# A Minibinder Against a Folate-Pathway Pyrophosphokinase

The starting design is a 65-residue minibinder that rests its second and third helices against the target, 2-amino-4-hydroxy-6-hydroxymethyldihydropteridine pyrophosphokinase from Gammaproteobacteria.

Target: MNHAWLGIGSNVDPERNVRYAIDALRTAFPVIELSPLYRSRAVGFEGADFINLVAGVQTAMTPLELRTWLRNLEDNQGRDRGSPKFSNRVIDVDILLYDDTIMNHPDLVLPRPEILRFAHVLRPLADLSPDLAYPGDGRTIAELREWIALDESGLRPIDPGFLAWD

Starting design: MSEADRKFREQALKQIEGARKAGDVDPNELYLNILSLYPKNGADKELFRELYKEAEEVIEEIESQ

Computed backbone of the complex, before any changes:
Amino acid sequence: MNHAWLGIGSNVDPERNVRYAIDALRTAFPVIELSPLYRSRAVGFEGADFINLVAGVQTAMTPLELRTWLRNLEDNQGRDRGSPKFSNRVIDVDILLYDDTIMNHPDLVLPRPEILRFAHVLRPLADLSPDLAYPGDGRTIAELREWIALDESGLRPIDPGFLAWD
Amino acid sequence: MSEADRKFREQALKQIEGARKAGDVDPNELYLNILSLYPKNGADKELFRELYKEAEEVIEEIESQ
């Protein structure tokens, strides 16, 4: 079994769409844990606020099999793949990390560079796994969060009660 | 500006301008290189954040091509 960290986000009916995605993940990955949830501003465009979180799962799938499985989950929830890169998202579930794998495949780059660029990715990842060593670097996620010091002022923690298993 | 600040700034700008000139960049490599320079040189956090943001801008510029 391998450990994957998944970045999850939605800014279209986000409580409902995040809940549906989490329900699907819990069914597929019985060993799963969730970070705190955050409301955050859309990055790179004007749009509704996102709900963002990170999930940690155990899986027997390879990184590329997992990426394909997640793409199918997104498609089933009505994700429009023709939209601009930074646009409204019904649901977005990305692999951030997969064990200590470093990969530069056309379909999947690990570690996902957005970890080091966006507070709405780095903060929930650091909440979940502060002591995890960043692949290829050796610093922990908590250390990277401190040194990079991305602007977290737009992140607001939210009550996860809408997720139905509280 | 301290000697550590000056050294970090010089080295970080070299990396950033190298990426801009090449028109190509591995974002993970650029970010981690700048992070590695910062702890060694002891530059203040405000200078670090300014240069880190400049690296992000170059990456976005290249990615938008």
């Amino acid at each position: 079994m391998n450990h994957a960290w998944l970045g999850i986000g939605s800014n279209v009916d986000p409580e409902r769409n995040v809940r549906y995605a989490i329900d699907a993940l819990r069914t597929a990955f019985p060993v799963i844990e969730l970070s705190p949830l955050y409301r955050s501003r859309a990055v790179g465009f004007e749009g509704a606020d996102f709900i963002n979180l990170v999930a940690g799962v155990q899986t027997a799938m390879t990184p590329l099999e997992l990426r394909t499985w997640l793409r199918n989950l997104e498609d089933n929830q009505g994700r429009d793949r023709g939209s601009p890169k930074f646009s409204n998202r019904v649901i977005d579930v990305d692999i951030l990390l997969y064990d200590d794998t470093i990969m530069n495949h056309p379909d999947l780059v690990l570690p996902r560079p957005e970890i080091l660029r966006f507070a709405h990715v780095l903060r929930p990842l650091a909440d979940l796994s502060p002591d995890l060593a960043y692949p290829g670097d050796g610093r922990t996620i908590a250390e990277l969060r401190e040194w990079i010091a991305l602007d977290e002022s737009g992140l607001r923690p939210i009550d996860p009660g809408f997720l139905a298993w509280d | 500006m301290s000697e550590a600040d000056r050294k970090f700034r010089e080295q970080a700008l070299k990396q950033i301008e190298g990426a801009r000139k090449a028109g190509d960049v591995d974002p993970n490599e650029l970010y981690l290189n700048i992070l590695s320079l910062y702890p060694k040189n002891g530059a203040d956090k405000e200078l670090f954040r300014e240069l880190y943001k400049e690296a992000e801008e170059v990456i976005e510029e290249i990615e938008s091509q």

Binder helix 2 runs across the target's Pro113, Leu116, Tyr134, Arg139 and Trp147, while helix 3 reaches Ile148 and Arg117. All structures and outcomes here are computed, and no binding has been measured. Each mutant is compared with the working design, the best so far, and carries paired edits whose effects cannot be separated. Edited residues always belong to the binder, and their contact partners to the target.

## The surface around Leu116 and Ile148

The first mutant changes Leu32 to Phe and Glu60 to Asp, and scores below the starting design. Leu32 sits against Leu116, Tyr134 and Asp137, while Glu60 forms a salt bridge with Arg117. The mutant cannot be placed reliably; a rigid ring may crowd the first site, or the shorter acid may fall short of the second.

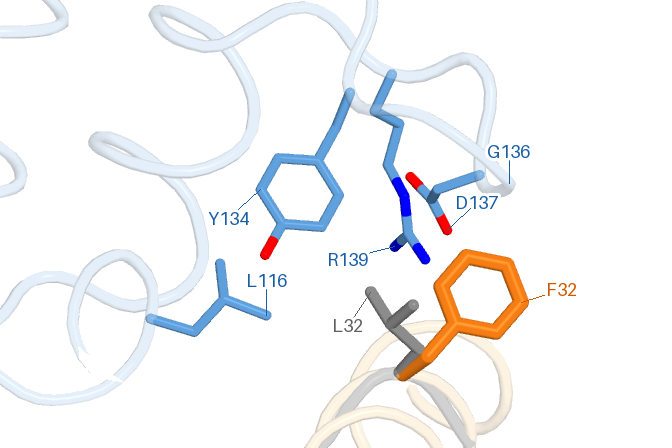
Leu32 to Phe, overlaid on the earlier pose near Leu116, Tyr134 and Asp137, with the old side chain gray, the new one orange and target residues blue. Each close-up shows one of several predicted models, with close polar atoms joined by dashes; the text counts only contacts that most of the models share.

With Lys45 to His and Phe48 to Met, the modelled interaction gets weaker. Lys45 only grazes Glu146, but Phe48 leans on Ile148. The new arrangement is uncertain, though flexible methionine may support that nonpolar contact less well than a ring.

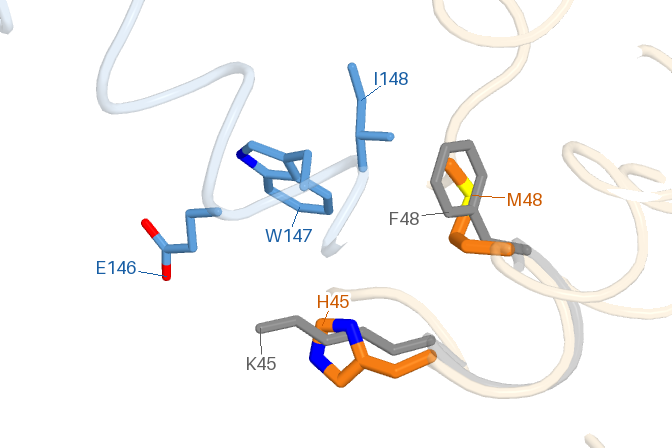
Lys45 to His and Phe48 to Met, overlaid on the earlier pose near Glu146, Trp147 and Ile148.

Tyr52 to Leu with Ile59 to Pro also scores lower. Tyr52 touches Ile148 and hydrogen-bonds to the Leu116 backbone, which leucine's side chain cannot do. Ile59 has no steady partner, but proline could disrupt helix 3. No dependable complex emerges.

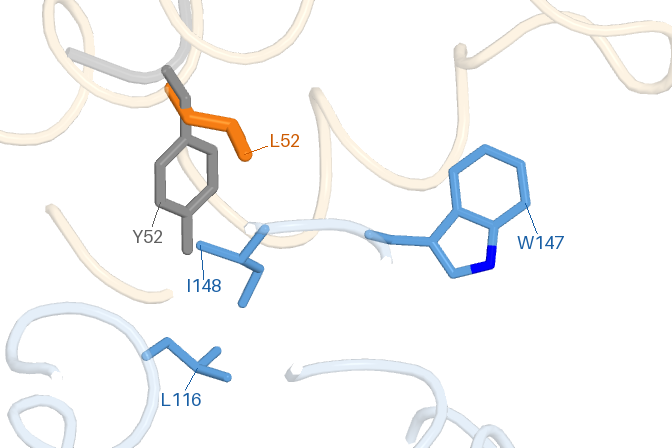
Tyr52 to Leu, overlaid on the earlier pose near Leu116 and Ile148.

Changing Leu35 to Glu and Arg49 to Lys weakens the modelled interaction. Arg49 merely brushes Ile148 and Ala149, whereas Leu35 lies against Ile148. The placement is unresolved, but a charge on that greasy surface is plausibly costly. The starting design stays.

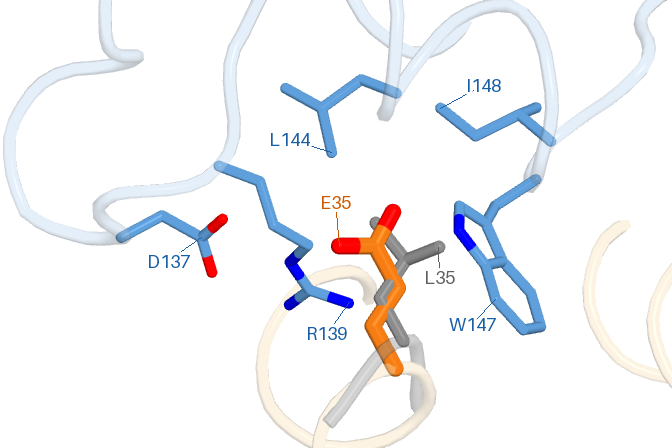
Leu35 to Glu, overlaid on the earlier pose near Leu144, Trp147 and Ile148.

## Around Trp147

The mutant with Tyr38 to Ala and Asn41 to Tyr scores above the starting design. Alanine still touches Trp147, and position 41 has no steady contact before or after. Elsewhere, Leu35 gains Leu144, and Lys45 meets Trp147 and forms a salt bridge with Glu146. Removing the bulky ring may let the helices settle closer. This becomes the working design.

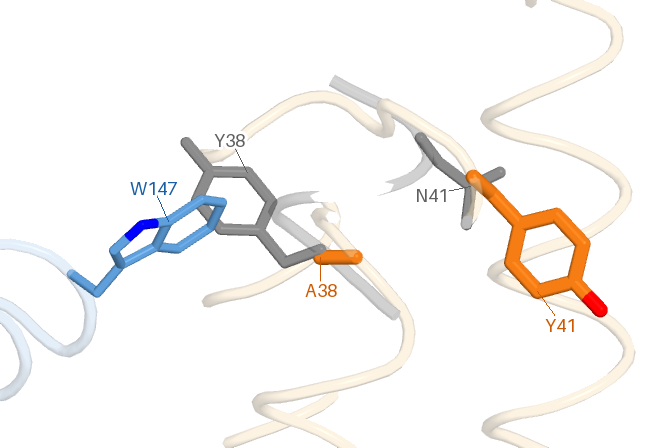
Tyr38 to Ala and Asn41 to Tyr, shown with Trp147.

Tyr31 to His with Arg49 to Tyr makes the modelled interaction much weaker. Tyr31 covers Leu116 and Arg117 and hydrogen-bonds to the latter. Arg49 now donates hydrogen bonds to the backbone of Glu146 and Trp147, a pattern tyrosine would struggle to copy. The mutant's own contacts cannot be established.

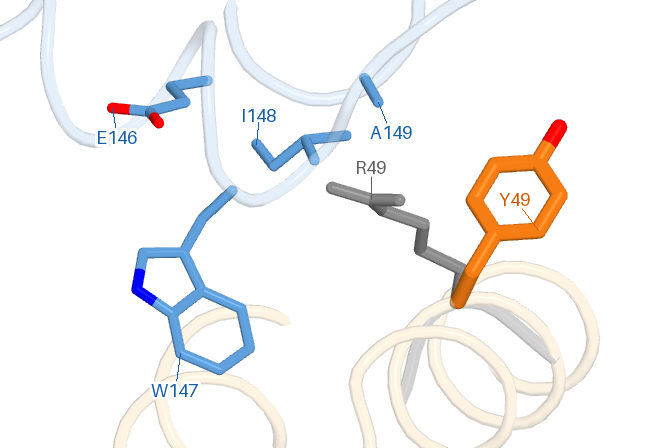
Arg49 to Tyr, overlaid on the earlier pose near Glu146, Trp147 and Ala149.

Ala43 to Leu with Glu56 to Asp scores below the working design. Ala43, in a loop, skims Trp147, and Glu56 skims Arg117 and Phe118. These faint contacts do not explain why the mutant finds no convincing position.

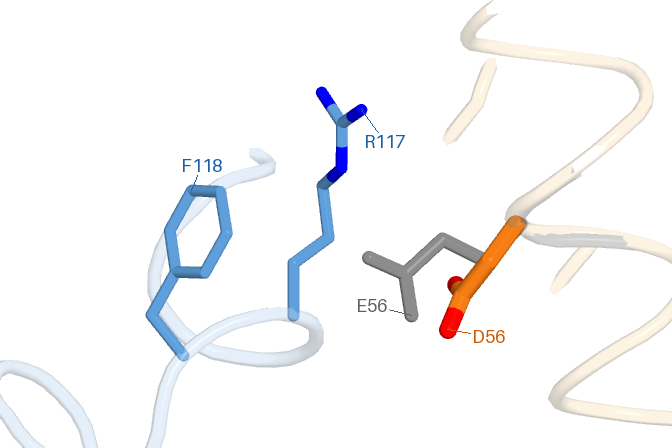
Glu56 to Asp, overlaid on the earlier pose near Arg117 and Phe118.

## Arg117, Arg139 and their neighbours

Changing Leu35 to Lys and Glu63 to Lys puts the mutant far below the working design. Leu35 nestles against Leu144 and Ile148, its backbone bonded to Arg139, and Glu63 pairs with Arg117. The mutant's orientation is unclear, but both edits bring positive charge toward arginines, so repulsion is a likely contributor.

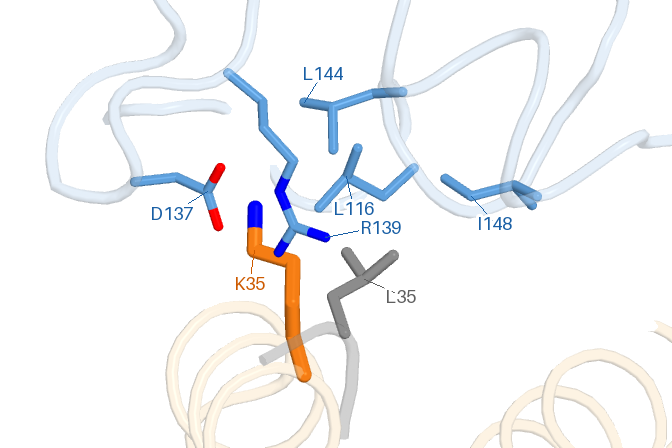
Leu35 to Lys, overlaid on the earlier pose near Arg139, Leu144 and Ile148.

With Tyr31 to Phe and Tyr52 to Lys, the modelled interaction gets far weaker. The edits remove the hydroxyls that bond to Arg117 and the Leu116 backbone, and no trustworthy placement remains. Exchanging the ring beside Ile148 for a charged chain may be the more disruptive change.

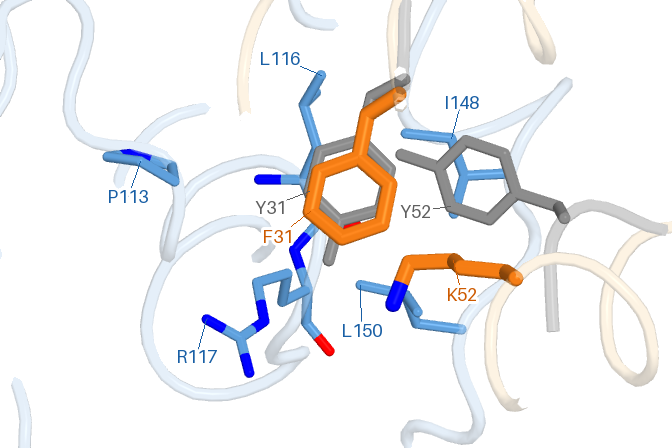
Tyr52 to Lys and Tyr31 to Phe, shown with Leu116, Arg117 and Ile148.

The mutant carrying Tyr31 to Leu and Ser36 to Asp scores far above the working design. Leu31 still touches Arg117, without the tyrosine's hydrogen bond or Leu116 contact, so neither is essential here. Ser36 has been only grazing Asp137 and Arg139; Asp36 forms a salt bridge with Arg139, which may outweigh the like charge of nearby Asp137. Both edits carry forward.

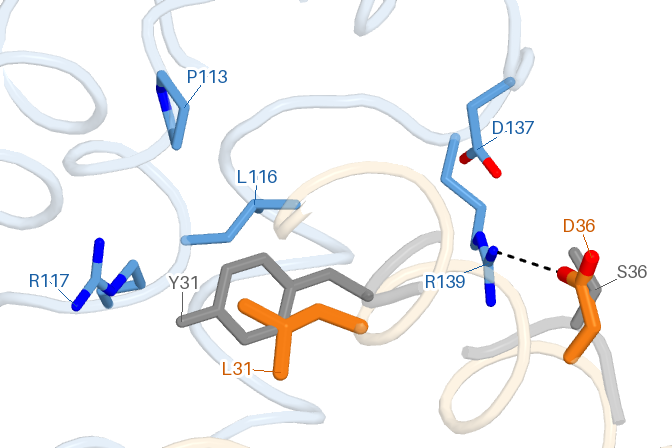
Tyr31 to Leu and Ser36 to Asp, shown with Arg117, Asp137 and Arg139.

Asn28 to Met with Lys45 to Ile weakens the modelled interaction greatly. Asn28 hydrogen-bonds to the Pro111 backbone and touches Pro113, while Lys45 lies along Trp147. Although the new geometry is undetermined, methionine lacks asparagine's hydrogen-bond donor, and branched isoleucine may fit the indole poorly.

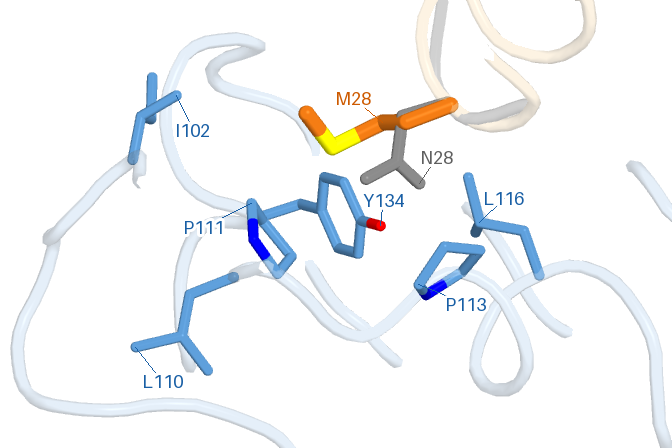
Asn28 to Met, overlaid on the earlier pose near Pro111 and Pro113.

Glu56 to Tyr with Ile59 to Tyr scores far lower. Glu56 by now forms a salt bridge with Arg117. Tyr56 trades it for contact with Pro113, Glu114, Arg117 and Phe118, including a hydrogen bond to Glu114, while position 59 goes from brushing Arg117 to brushing Val109 and Pro113. The binder shifts: Tyr52 gains contact with Leu116 and Lys53 with Arg117, but Asn28, Leu31 and Leu35 lose Pro113, Arg117 and Leu144, respectively. The new contacts apparently cost better ones.

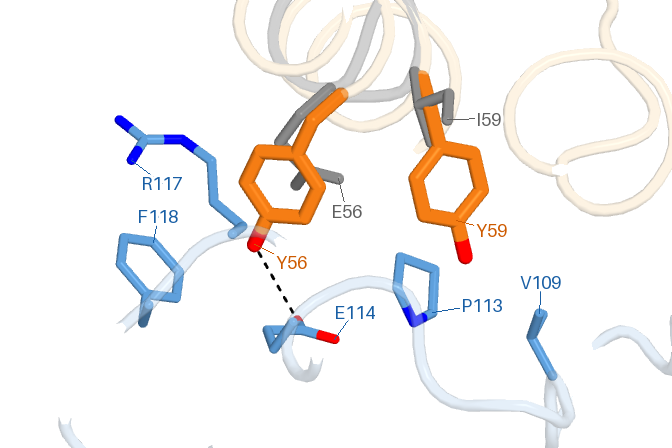
Glu56 to Tyr and Ile59 to Tyr near Pro113, Glu114 and Arg117, with the old binder overlaid on the new pose.

With Pro39 to Glu and Glu56 to Asp, the modelled interaction gets much stronger. Pro39 hardly reaches Trp147, whereas Glu39 lies against it, hydrogen-bonds to it and forms a salt bridge with Arg139. Asp56 keeps the Arg117 bridge. Asn28 gains contact with Tyr134 and Ile59 with Arg117, though Leu35 loses Leu144, Ile148 and its backbone bond to Arg139. Since Asp56 also appears in an earlier, lower-scoring mutant, Glu39 is the likelier cause, though this is unproven. The mutant becomes the working design.

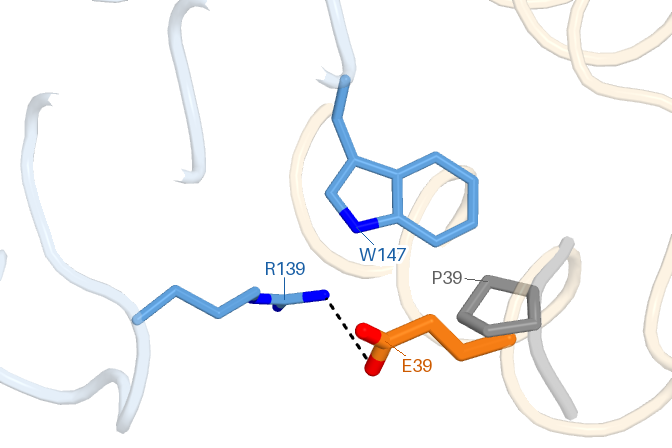
Pro39 to Glu, shown with Arg139 and Trp147.

## The nonpolar patch and its rim

Leu35 to Met with Tyr52 to Phe scores about level with the working design. Met35 retains leucine's contacts with Arg139 and Trp147 and adds Leu144 and Ile148. Phe52 keeps Ile148 but loses the bond to Leu116. Either both edits are mild or their effects cancel, and neither is kept.

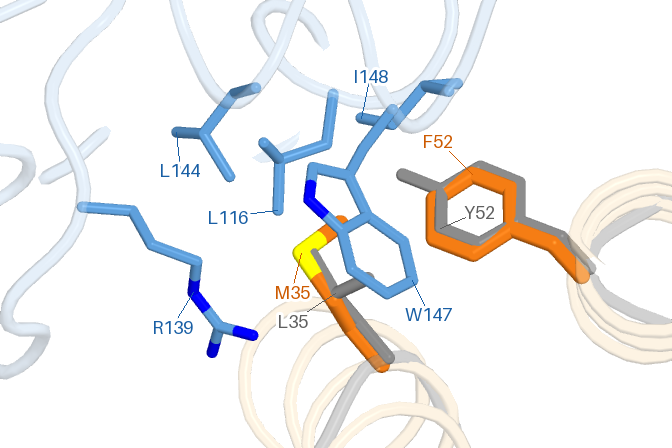
Leu35 to Met and Tyr52 to Phe, shown with Leu116, Leu144, Trp147 and Ile148.

Lys45 to Glu with Tyr52 to Glu falls far below the working design. Lys45 rests against Trp147, and Tyr52 links Leu116 and Ile148. The complex is poorly defined, but one acid probably lands near Glu146 and the other on a nonpolar surface, both unfavorable settings.

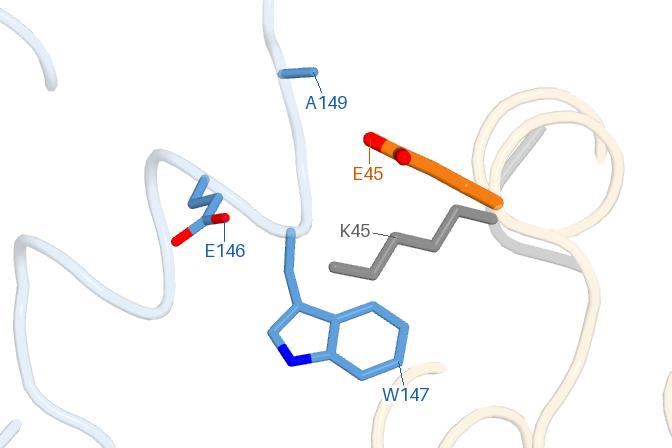
Lys45 to Glu, overlaid on the earlier pose near Glu146 and Trp147.

Changing Leu32 to Tyr and Lys45 to His makes the modelled interaction much weaker. Tyr32 keeps Tyr134 and bonds to the Pro135 backbone, but gives up Leu116 and Asp137. His45 keeps the Trp147 contact and adds a bond to its backbone. Meanwhile, Asn28 loses Tyr134 and Arg49 loses its bond to Glu146. As with phenylalanine, a ring at position 32 may be too bulky.

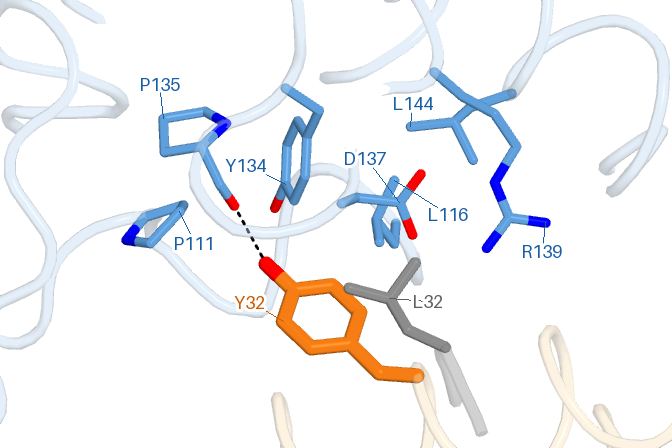
Leu32 to Tyr, shown with Leu116, Tyr134, Pro135 and Asp137.

Asn28 to Phe with Glu63 to Asp scores far below the working design. Phe28 touches Pro111 and Tyr134 but forfeits asparagine's hydrogen bonds to both, along with the Pro113 contact. Asp63 preserves the Arg117 salt bridge, Glu60 gains one, and Phe48 meets Ile148. The lost hydrogen bonds are therefore the likelier explanation.

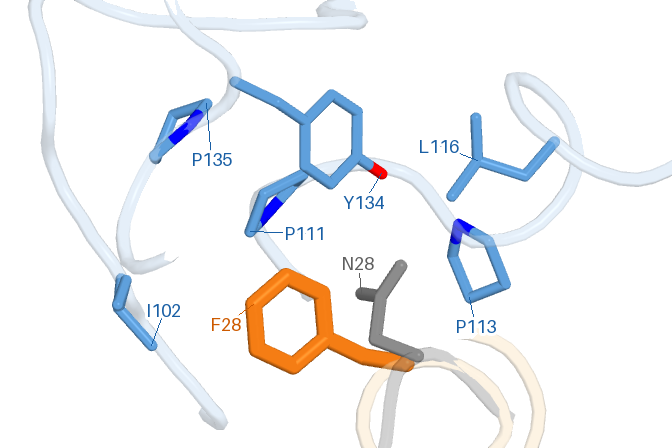
Asn28 to Phe, shown with Pro111, Pro113 and Tyr134.

## What the target asks of a binder

The best design carries Tyr31 to Leu, Ser36 to Asp, Tyr38 to Ala, Pro39 to Glu, Asn41 to Tyr and Glu56 to Asp. It scores far above the start, with a confidently predicted interface.

Final design: MSEADRKFREQALKQIEGARKAGDVDPNELLLNILDLAEKYGADKELFRELYKEADEVIEEIESQ

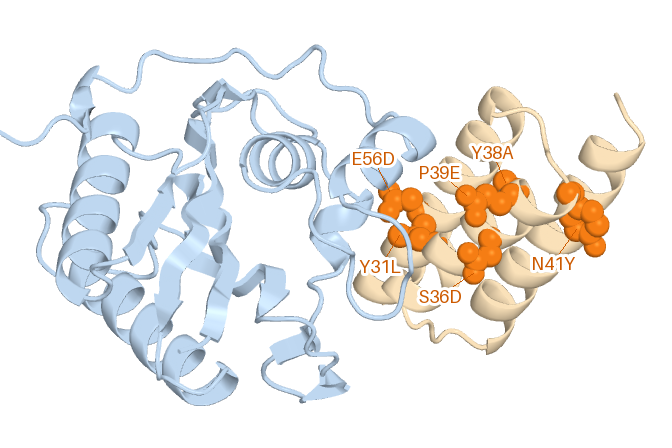
The final complex, with the target pale blue, the binder pale orange and side chains that differ from the start as orange spheres.

The predictions favor acids facing the target's arginines: binder Asp36 and Glu39 at Arg139, and Asp56 and Glu63 at Arg117. Between them, they favor leucine at binder positions 31 and 32, leucine or methionine at 35, and aromatic rings at 48 and 52, covering Leu116, Trp147, Ile148 and their neighbours. Small Ala38 and long Lys45 suit Trp147. At the edges, the binder's Asn28 and Arg49 supply hydrogen bonds to the target's backbone.

With the caution that every edit has a partner, the predictions argue against charges at binder positions 35 and 52, rings at 32 and 56, nonpolar replacements for Asn28, and positive charge near either target arginine. Added contacts alone do not make the modelled interaction stronger, especially when they displace those already in place.